# Reshaping a nanobody against a Gemmata protein

An arginine on one helix of the target, a TIGR02996 domain-containing protein from Gemmata, offers a binder several kinds of chemistry at once: a positive charge, a long side chain to lie against and a backbone open to hydrogen bonding. Our starting nanobody uses them all. Every structure and binding outcome here comes from prediction, with nothing measured.

Target: MNEREALLRAICDNPDDDTPRLVFADWLQENGDEARAEFIRVSCAMRTPDLPDAEFRAISARAEHLRRTHGSDWKYELPQMPLSVMYSTQHRYVPPGLQWGEFRRGFIESVRITDEGIALFLKDQDRIFATTPIREIDIGRSKIPSSRGTFRSFRYFHRIEVICNTLNQEWGWGARPQIAAFLDYPQLSRLRAVHLIGDARGLAEAEPVLRPILGDRLILTLEIIHPRRR

Starting nanobody: QVQLVESGGGLVQAGGSLRLSCAASGFILFFVDVWWYRQAPGKEREWVAAIEGSDSYTWYADSVKGRFTISRDNAKNTVYLQMNSLKPEDTAVYYCNVNRDYRGEPSEDYWGQGTQVTVSA

Modelled complex:
Amino acid sequence: MNEREALLRAICDNPDDDTPRLVFADWLQENGDEARAEFIRVSCAMRTPDLPDAEFRAISARAEHLRRTHGSDWKYELPQMPLSVMYSTQHRYVPPGLQWGEFRRGFIESVRITDEGIALFLKDQDRIFATTPIREIDIGRSKIPSSRGTFRSFRYFHRIEVICNTLNQEWGWGARPQIAAFLDYPQLSRLRAVHLIGDARGLAEAEPVLRPILGDRLILTLEIIHPRRR
Amino acid sequence: QVQLVESGGGLVQAGGSLRLSCAASGFILFFVDVWWYRQAPGKEREWVAAIEGSDSYTWYADSVKGRFTISRDNAKNTVYLQMNSLKPEDTAVYYCNVNRDYRGEPSEDYWGQGTQVTVSA
Repeated sequence: MNEREALLRAICDNPDDDTPRLVFADWLQENGDEARAEFIRVSCAMRTPDLPDAEFRAISARAEHLRRTHGSDWKYELPQMPLSVMYSTQHRYVPPGLQWGEFRRGFIESVRITDEGIALFLKDQDRIFATTPIREIDIGRSKIPSSRGTFRSFRYFHRIEVICNTLNQEWGWGARPQIAAFLDYPQLSRLRAVHLIGDARGLAEAEPVLRPILGDRLILTLEIIHPRRR
Repeated sequence: QVQLVESGGGLVQAGGSLRLSCAASGFILFFVDVWWYRQAPGKEREWVAAIEGSDSYTWYADSVKGRFTISRDNAKNTVYLQMNSLKPEDTAVYYCNVNRDYRGEPSEDYWGQGTQVTVSA
């Protein structure tokens, strides 16, 4: 394990601790990546207790500038979906199946994974969890939970704190398979939160299955859908 | 369609309290940072408070520290601004803002229509 990998491992093993992140920033500075080093430092500094208003605004503006300037390049260290031109027979754009989330204290801590991205996520888990402290997964409207055993393929389940799923409400089958698939998640009761978004029927289906396991960590959100024109 | 809707404003006497709400439709607030701003007539918009997505870390402008509390209710897809010990200088239209979605893209700013807070002496 080279020095860079060892420093990243310390961050990923200790995601709440700023010290490993700041040590990595020092290493980056010494190795010519001054922009990333500064971004980590200013992003962590935003949480300084009793930070004066003007200083907070200056630090947050600097962090935003660095993120806008370099953020795409920094995300490229993580697996990227092939640019599949997802023209349907109607030539409609389809979003990528892996979408990396917002930087938190210099690092990506969340990812959105849809049906098209699950195979790449599972294949590259070791790389992902060695590169950045992923703690939160949004599986969107994907049917990932409806397949038994998919959650059992998550080798880094102990790192995940939050899972968000928008329940699929397609006519004819409801949300029950997605809800039941959570029972395959190893040590489900250990998650800090499970957020389910859906219509009233889907949320009512989830309550008796997951509430006994998760208690107040189960968060149910009614999805507000603007009606289509008649 | 993405919308943010502020509510809870009104007229209150100095020393009183109000609770503002920022409710989202068309997207989920859980993963995104939410910012409160205010603008008094003839003045520039000023930042008031922010809450970080997922982690619920909070920041406050010096003028409101100790008096205002920002919080999030994920089940209602809503962020709140509890305003205590209100002063006449808190009189403004209050706006909530999301300038980044949970996908990490630098998105177009989403602003609500604003809610008026008036604090009488």

Numbering runs sequentially along each chain, with no antibody scheme. That arginine is R47, which forms salt bridges with the nanobody's E52 and D55 and rests against Y57, all in CDR2. In CDR1, I28, F30 and F31 cover a patch of target strands around V162, C164 and I197.

## F30I and Y102L

With F30I in CDR1 and Y102L in CDR3, the modelled interface improves. The pose shifts: I30 meets target H195, while V162, formerly against F30, now contacts binder F31. L102 loses the tyrosine's faint touch on target E102. CDR1 may fit better, though neither mutation is tested alone. This mutant becomes the working design.

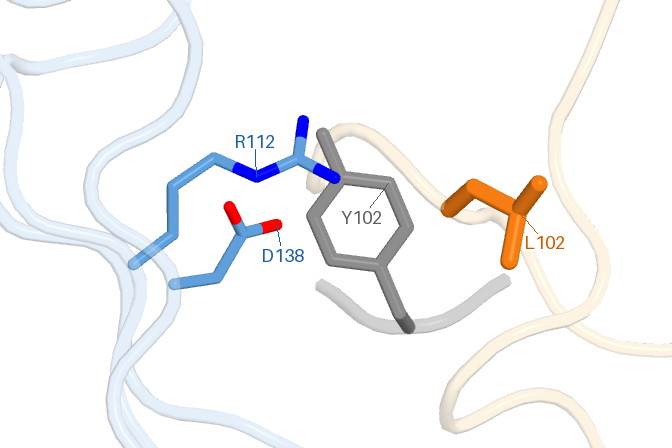
Y102L near target R112 and D138, with the old side chain gray, the new one orange and target residues blue. These views use one predicted model apiece and draw its polar contacts as dashes; a bond that most other predictions lack is treated as absent in the text.

## I30N and Y57E

Predicted affinity decreases sharply with I30N and Y57E, and no reliable pose emerges. Asparagine puts a polar group where I30 meets target H195. Glutamate might seem suited to target R47, but it removes the tyrosine that lies along that residue and hydrogen-bonds to its backbone.

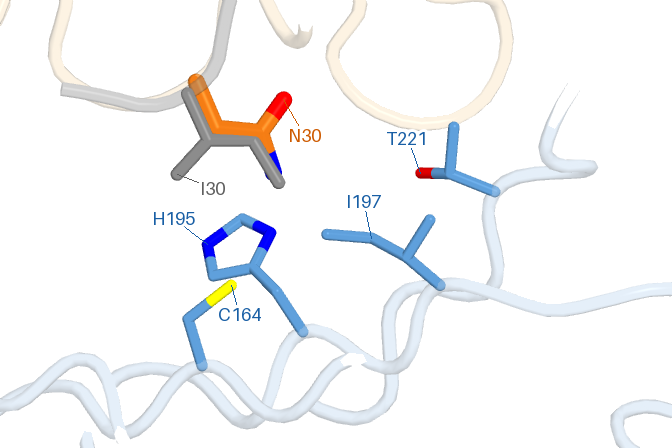
I30N overlaid on the earlier pose, near target C164, H195, I197 and T221.

## F31E, S54F and D101N

The mutant with F31E, S54F and D101N is predicted to bind far worse and cannot be placed with confidence. F31 normally nestles among target E136, D138, V162 and C164, where glutamate would probably face repulsion. S54F removes a hydroxyl that bonds to target R104, while D101N alters only a glancing contact with target E102.

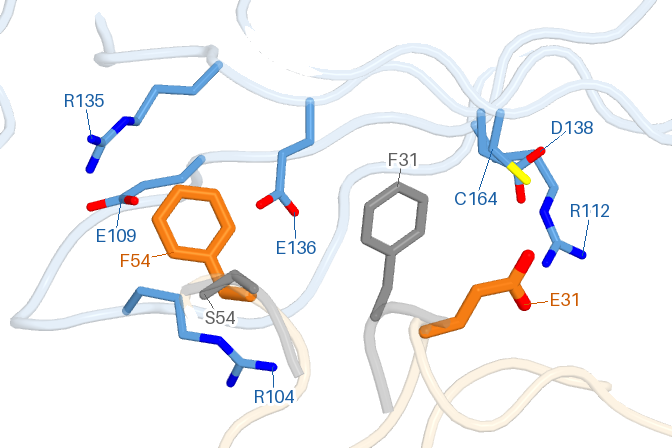
F31E and S54F on the earlier pose, with target residues including R104, E136 and D138.

## I28N, R103L and E105D

Together, I28N, R103L and E105D are expected to hurt badly, leaving the pose uncertain. In the working design, I28 leans on target I197, E105 rests against Y93, and R103 grazes P95 and Q99. Losing the hydrophobic pairing of isoleucines is one plausible cause.

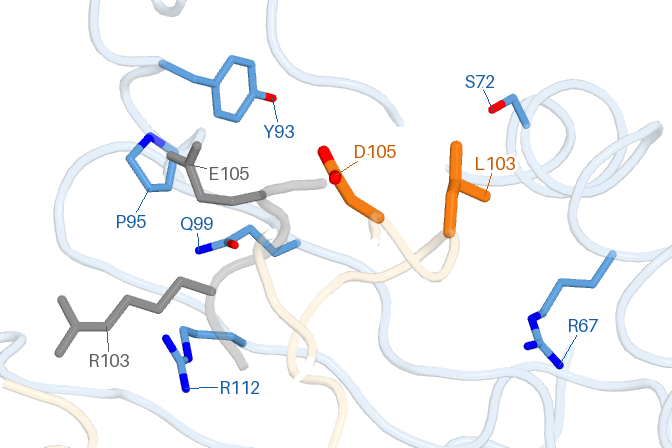
R103L and E105D on the earlier pose, with target residues including Y93, P95 and Q99.

## G26R, I28M and F31Y

Predicted binding is much weaker with G26R, I28M and F31Y, and there is no dependable pose to inspect. Arginine adds bulk where G26 skims target I224, methionine changes the shape facing I197, and tyrosine brings a hydroxyl into F31's close surroundings. Any of these could crowd CDR1.

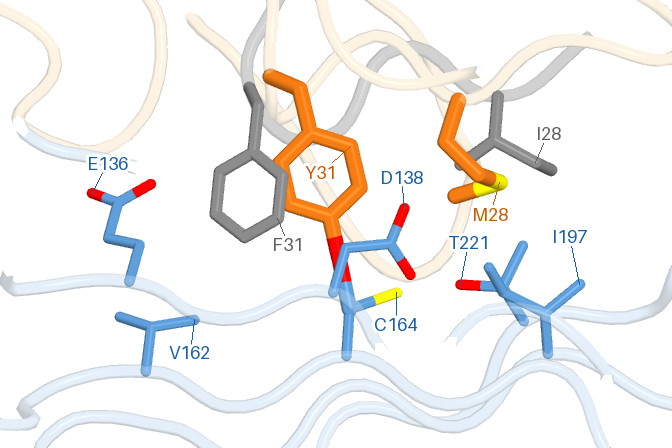
F31Y and I28M with target E136, D138, V162, C164, I197 and T221.

## F31I and Y57F

The modelled interface deteriorates severely with F31I and Y57F, yielding no trustworthy pose. Both look conservative, yet isoleucine lacks the flat ring that spans target E136, D138, V162 and C164. Phenylalanine, meanwhile, has no hydroxyl to offer the backbone of target R47.

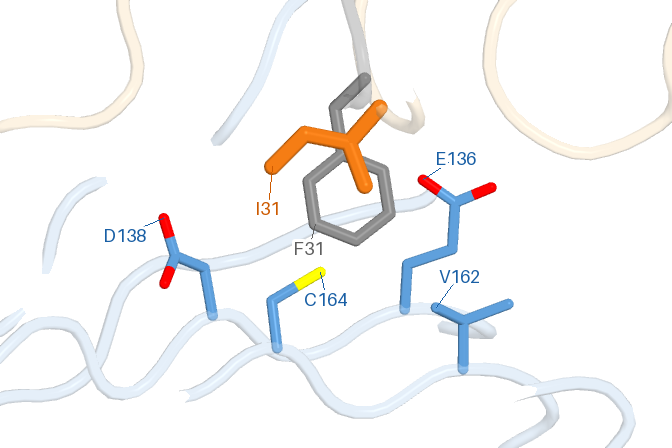
F31I beside target E136, D138, V162 and C164.

## V32R and D33T

Predicted affinity increases with V32R and D33T in CDR1. V32 has no stable partner, whereas R32 forms a salt bridge with target E102. T33 gives up the aspartate's bridge to target R104 and hydrogen-bonds to E102 through backbone and side chain. A neutral hydroxyl may suit that acidic neighbour better.

Elsewhere, binder F31 gains target I137 and S54 bonds to R192, while K65 lets go of the L51 backbone. Both mutations join the working design.

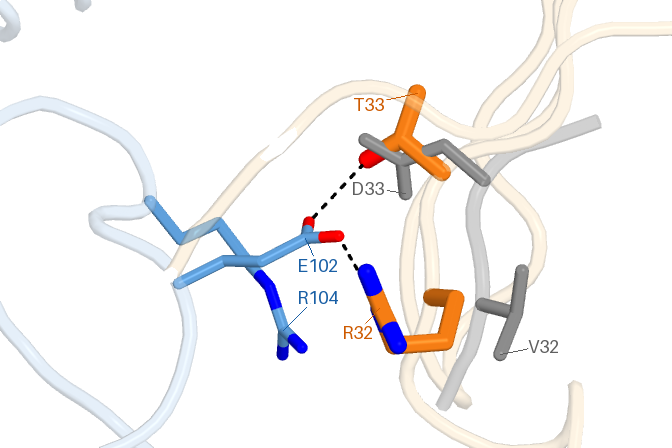
D33T and V32R with target E102 and R104.

## R32Y and S56G

R32Y with S56G leaves predicted binding about the same. Y32 only brushes target E102, and binder position 56 has no lasting contact either way. Binder W35 gains target M46 as F31 loses I137. The R32 salt bridge therefore looks dispensable, or its loss is offset. The working design is unchanged.

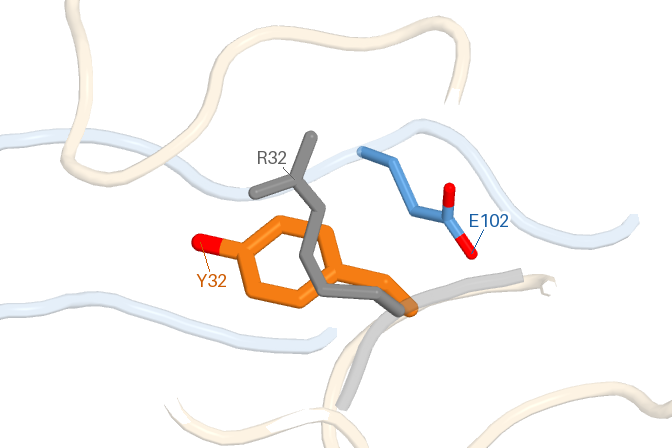
R32Y beside target E102.

## I30P and G104N

The I30P and G104N mutant is predicted to bind worse. The contacts do not explain why: P30 still meets target H195, and binder position 104 still lacks a steady partner. Adding proline or removing glycine could restrict the loops unfavorably.

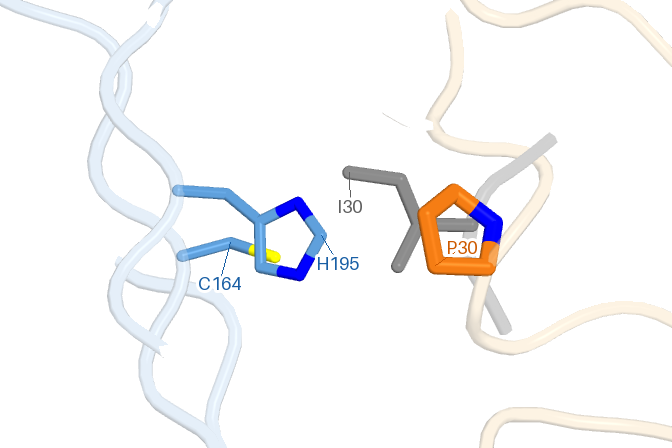
I30P beside target C164 and H195.

## R32Y, Y57I and R103L

Combining R32Y, Y57I and R103L makes predicted binding far weaker. I57 stays against target R47 but loses the hydrogen bond to its backbone. Y32 gives up the E102 salt bridge, and L103 trades a light touch on target S72 for one on Q99. Binder D109 also loses its bridge to target R68. Since R32Y appears tolerated earlier, suspicion falls on the other mutations.

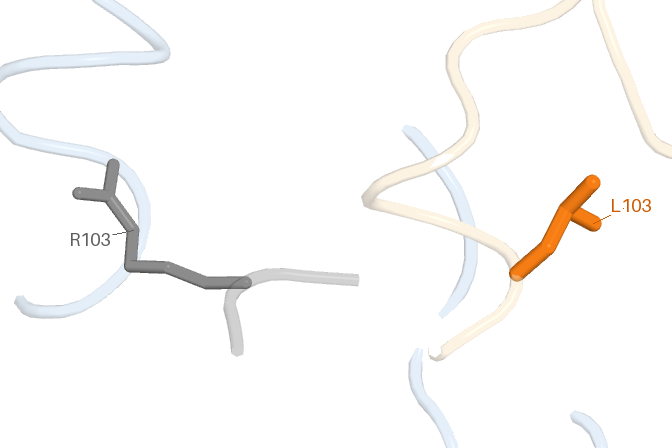
R103L with the old binder overlaid on the new pose and no target residue close enough to draw.

## Y57I and R103G

Predicted affinity decreases steeply with Y57I and R103G. I57 hardly reaches target R47, and the backbone hydrogen bond is gone. G103 merely skims target Y93, P96 and W100, while binder R32 loses its bridge to E102. A loosened hold on R47 is again a likely contributor.

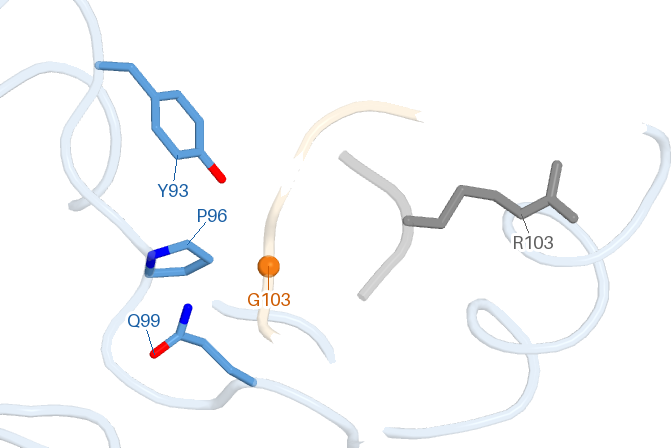
R103G near target Y93, P96 and Q99, with the old binder overlaid on the new pose.

## R32Y, L102Y and R103L

The combination of R32Y, L102Y and R103L is expected to help. The restored Y102 settles against target G101, whereas leucine only grazes Q99, and binder I28 gains target C164. Y32, without the salt bridge, touches E102 lightly, as L103 does Q99.

R32Y and R103L fare far worse alongside Y57I, so the contrast points to keeping Y57, restoring Y102, or both. This mutant becomes the working design.

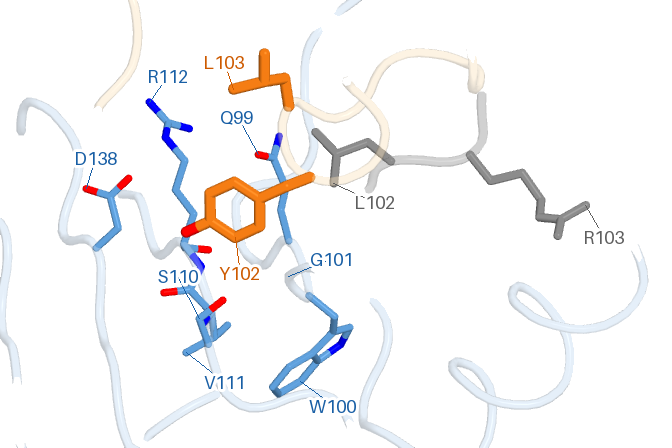
L102Y and R103L near target Q99, W100 and G101, with the old binder overlaid on the new pose.

## Y32F, Y57I and N99D

With Y32F, Y57I and N99D, the modelled interface deteriorates. F32 remains marginal near target E102, and I57 contacts R47 without bonding to its backbone. Where N99 lightly touches target E64 and R67, D99 bridges to R67 but sits close to the negative E64, which may cancel the benefit.

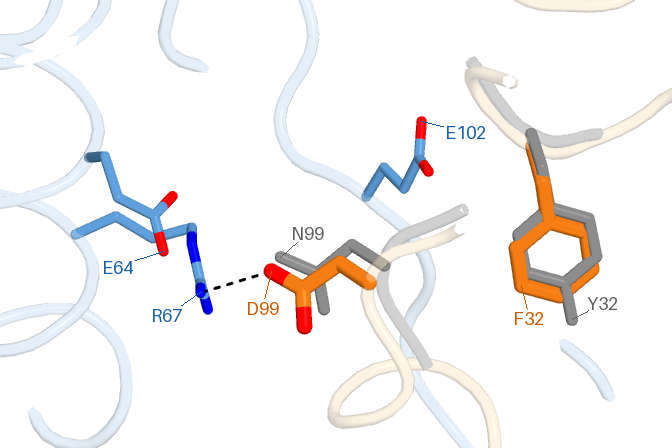
N99D and Y32F with target E64, R67 and E102.

## W59D and Y102W

W59D plus Y102W is expected to hurt greatly, and no convincing pose results. W59 covers target M46 and F56 and hydrogen-bonds to the M46 backbone, a role a small, charged aspartate is unlikely to fill. W102 may also be too bulky against target G101.

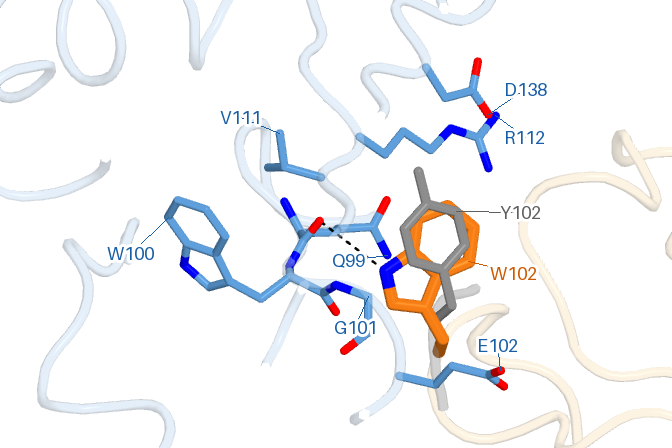
Y102W with target residues including Q99, W100, G101 and E102.

## G53T, S54G and L103N

The mutant carrying G53T, S54G and L103N is predicted to bind much worse, with its placement unresolved. S54G removes the hydroxyl that bonds to target E136 and R192, and T53 could crowd target R104. L103N alters only a faint contact with Q99, making the CDR2 mutations the likelier cause.

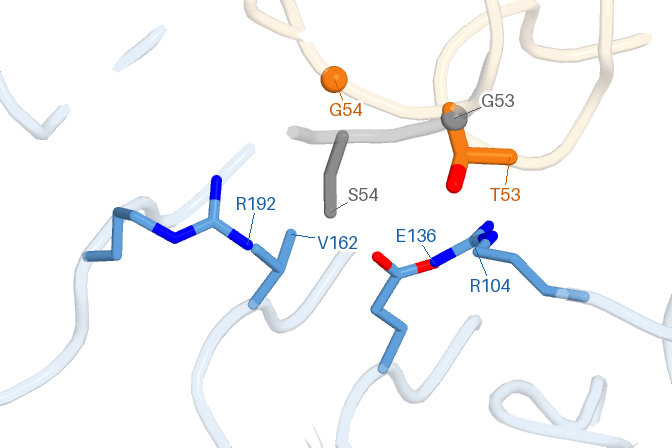
S54G and G53T on the earlier pose, near target R104, E136, V162 and R192.

## The resulting design

The best design overall comes from the R32Y, L102Y and R103L step and is predicted to bind far better than the start, with a confidently modelled interface. Its net mutations are F30I, V32Y, D33T and R103L.

Final nanobody: QVQLVESGGGLVQAGGSLRLSCAASGFILIFYTVWWYRQAPGKEREWVAAIEGSDSYTWYADSVKGRFTISRDNAKNTVYLQMNSLKPEDTAVYYCNVNRDYLGEPSEDYWGQGTQVTVSA

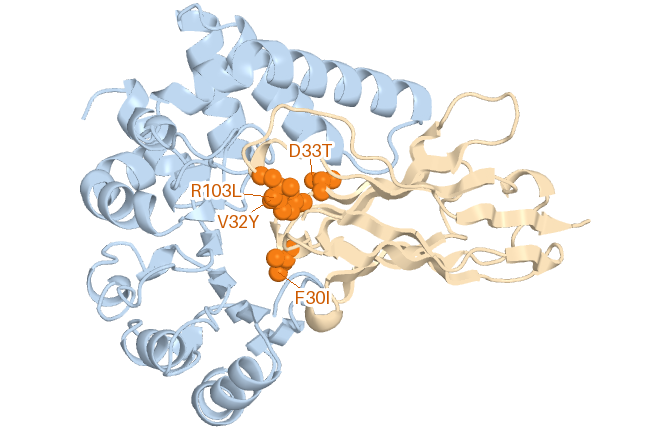
The final complex, with the target pale blue, the binder pale orange and side chains that differ from the start as orange spheres.

## What this target wants

The predictions favor surrounding target R47 with acids at binder positions 52 and 55 and a tyrosine at 57. Every mutant replacing Y57 fares worse, though each carries other mutations too. Nearby, binder W35, W47 and W59 supply aromatic cover for target F56.

On the strands, the models favor hydrophobic I28, the plain ring of F31 and the small hydroxyl of S54. Along the target's G101 and E102 loop, they favor an aromatic Y102 and a hydrogen-bonding T33 on the binder, while position 32 accepts arginine or tyrosine.

Because the mutations come in groups, the warnings are inferences: avoid replacing F31 or Y57, making I28 or W59 polar, or removing the S54 hydroxyl. An added salt bridge is no guarantee of stronger predicted binding, especially with a like charge next door.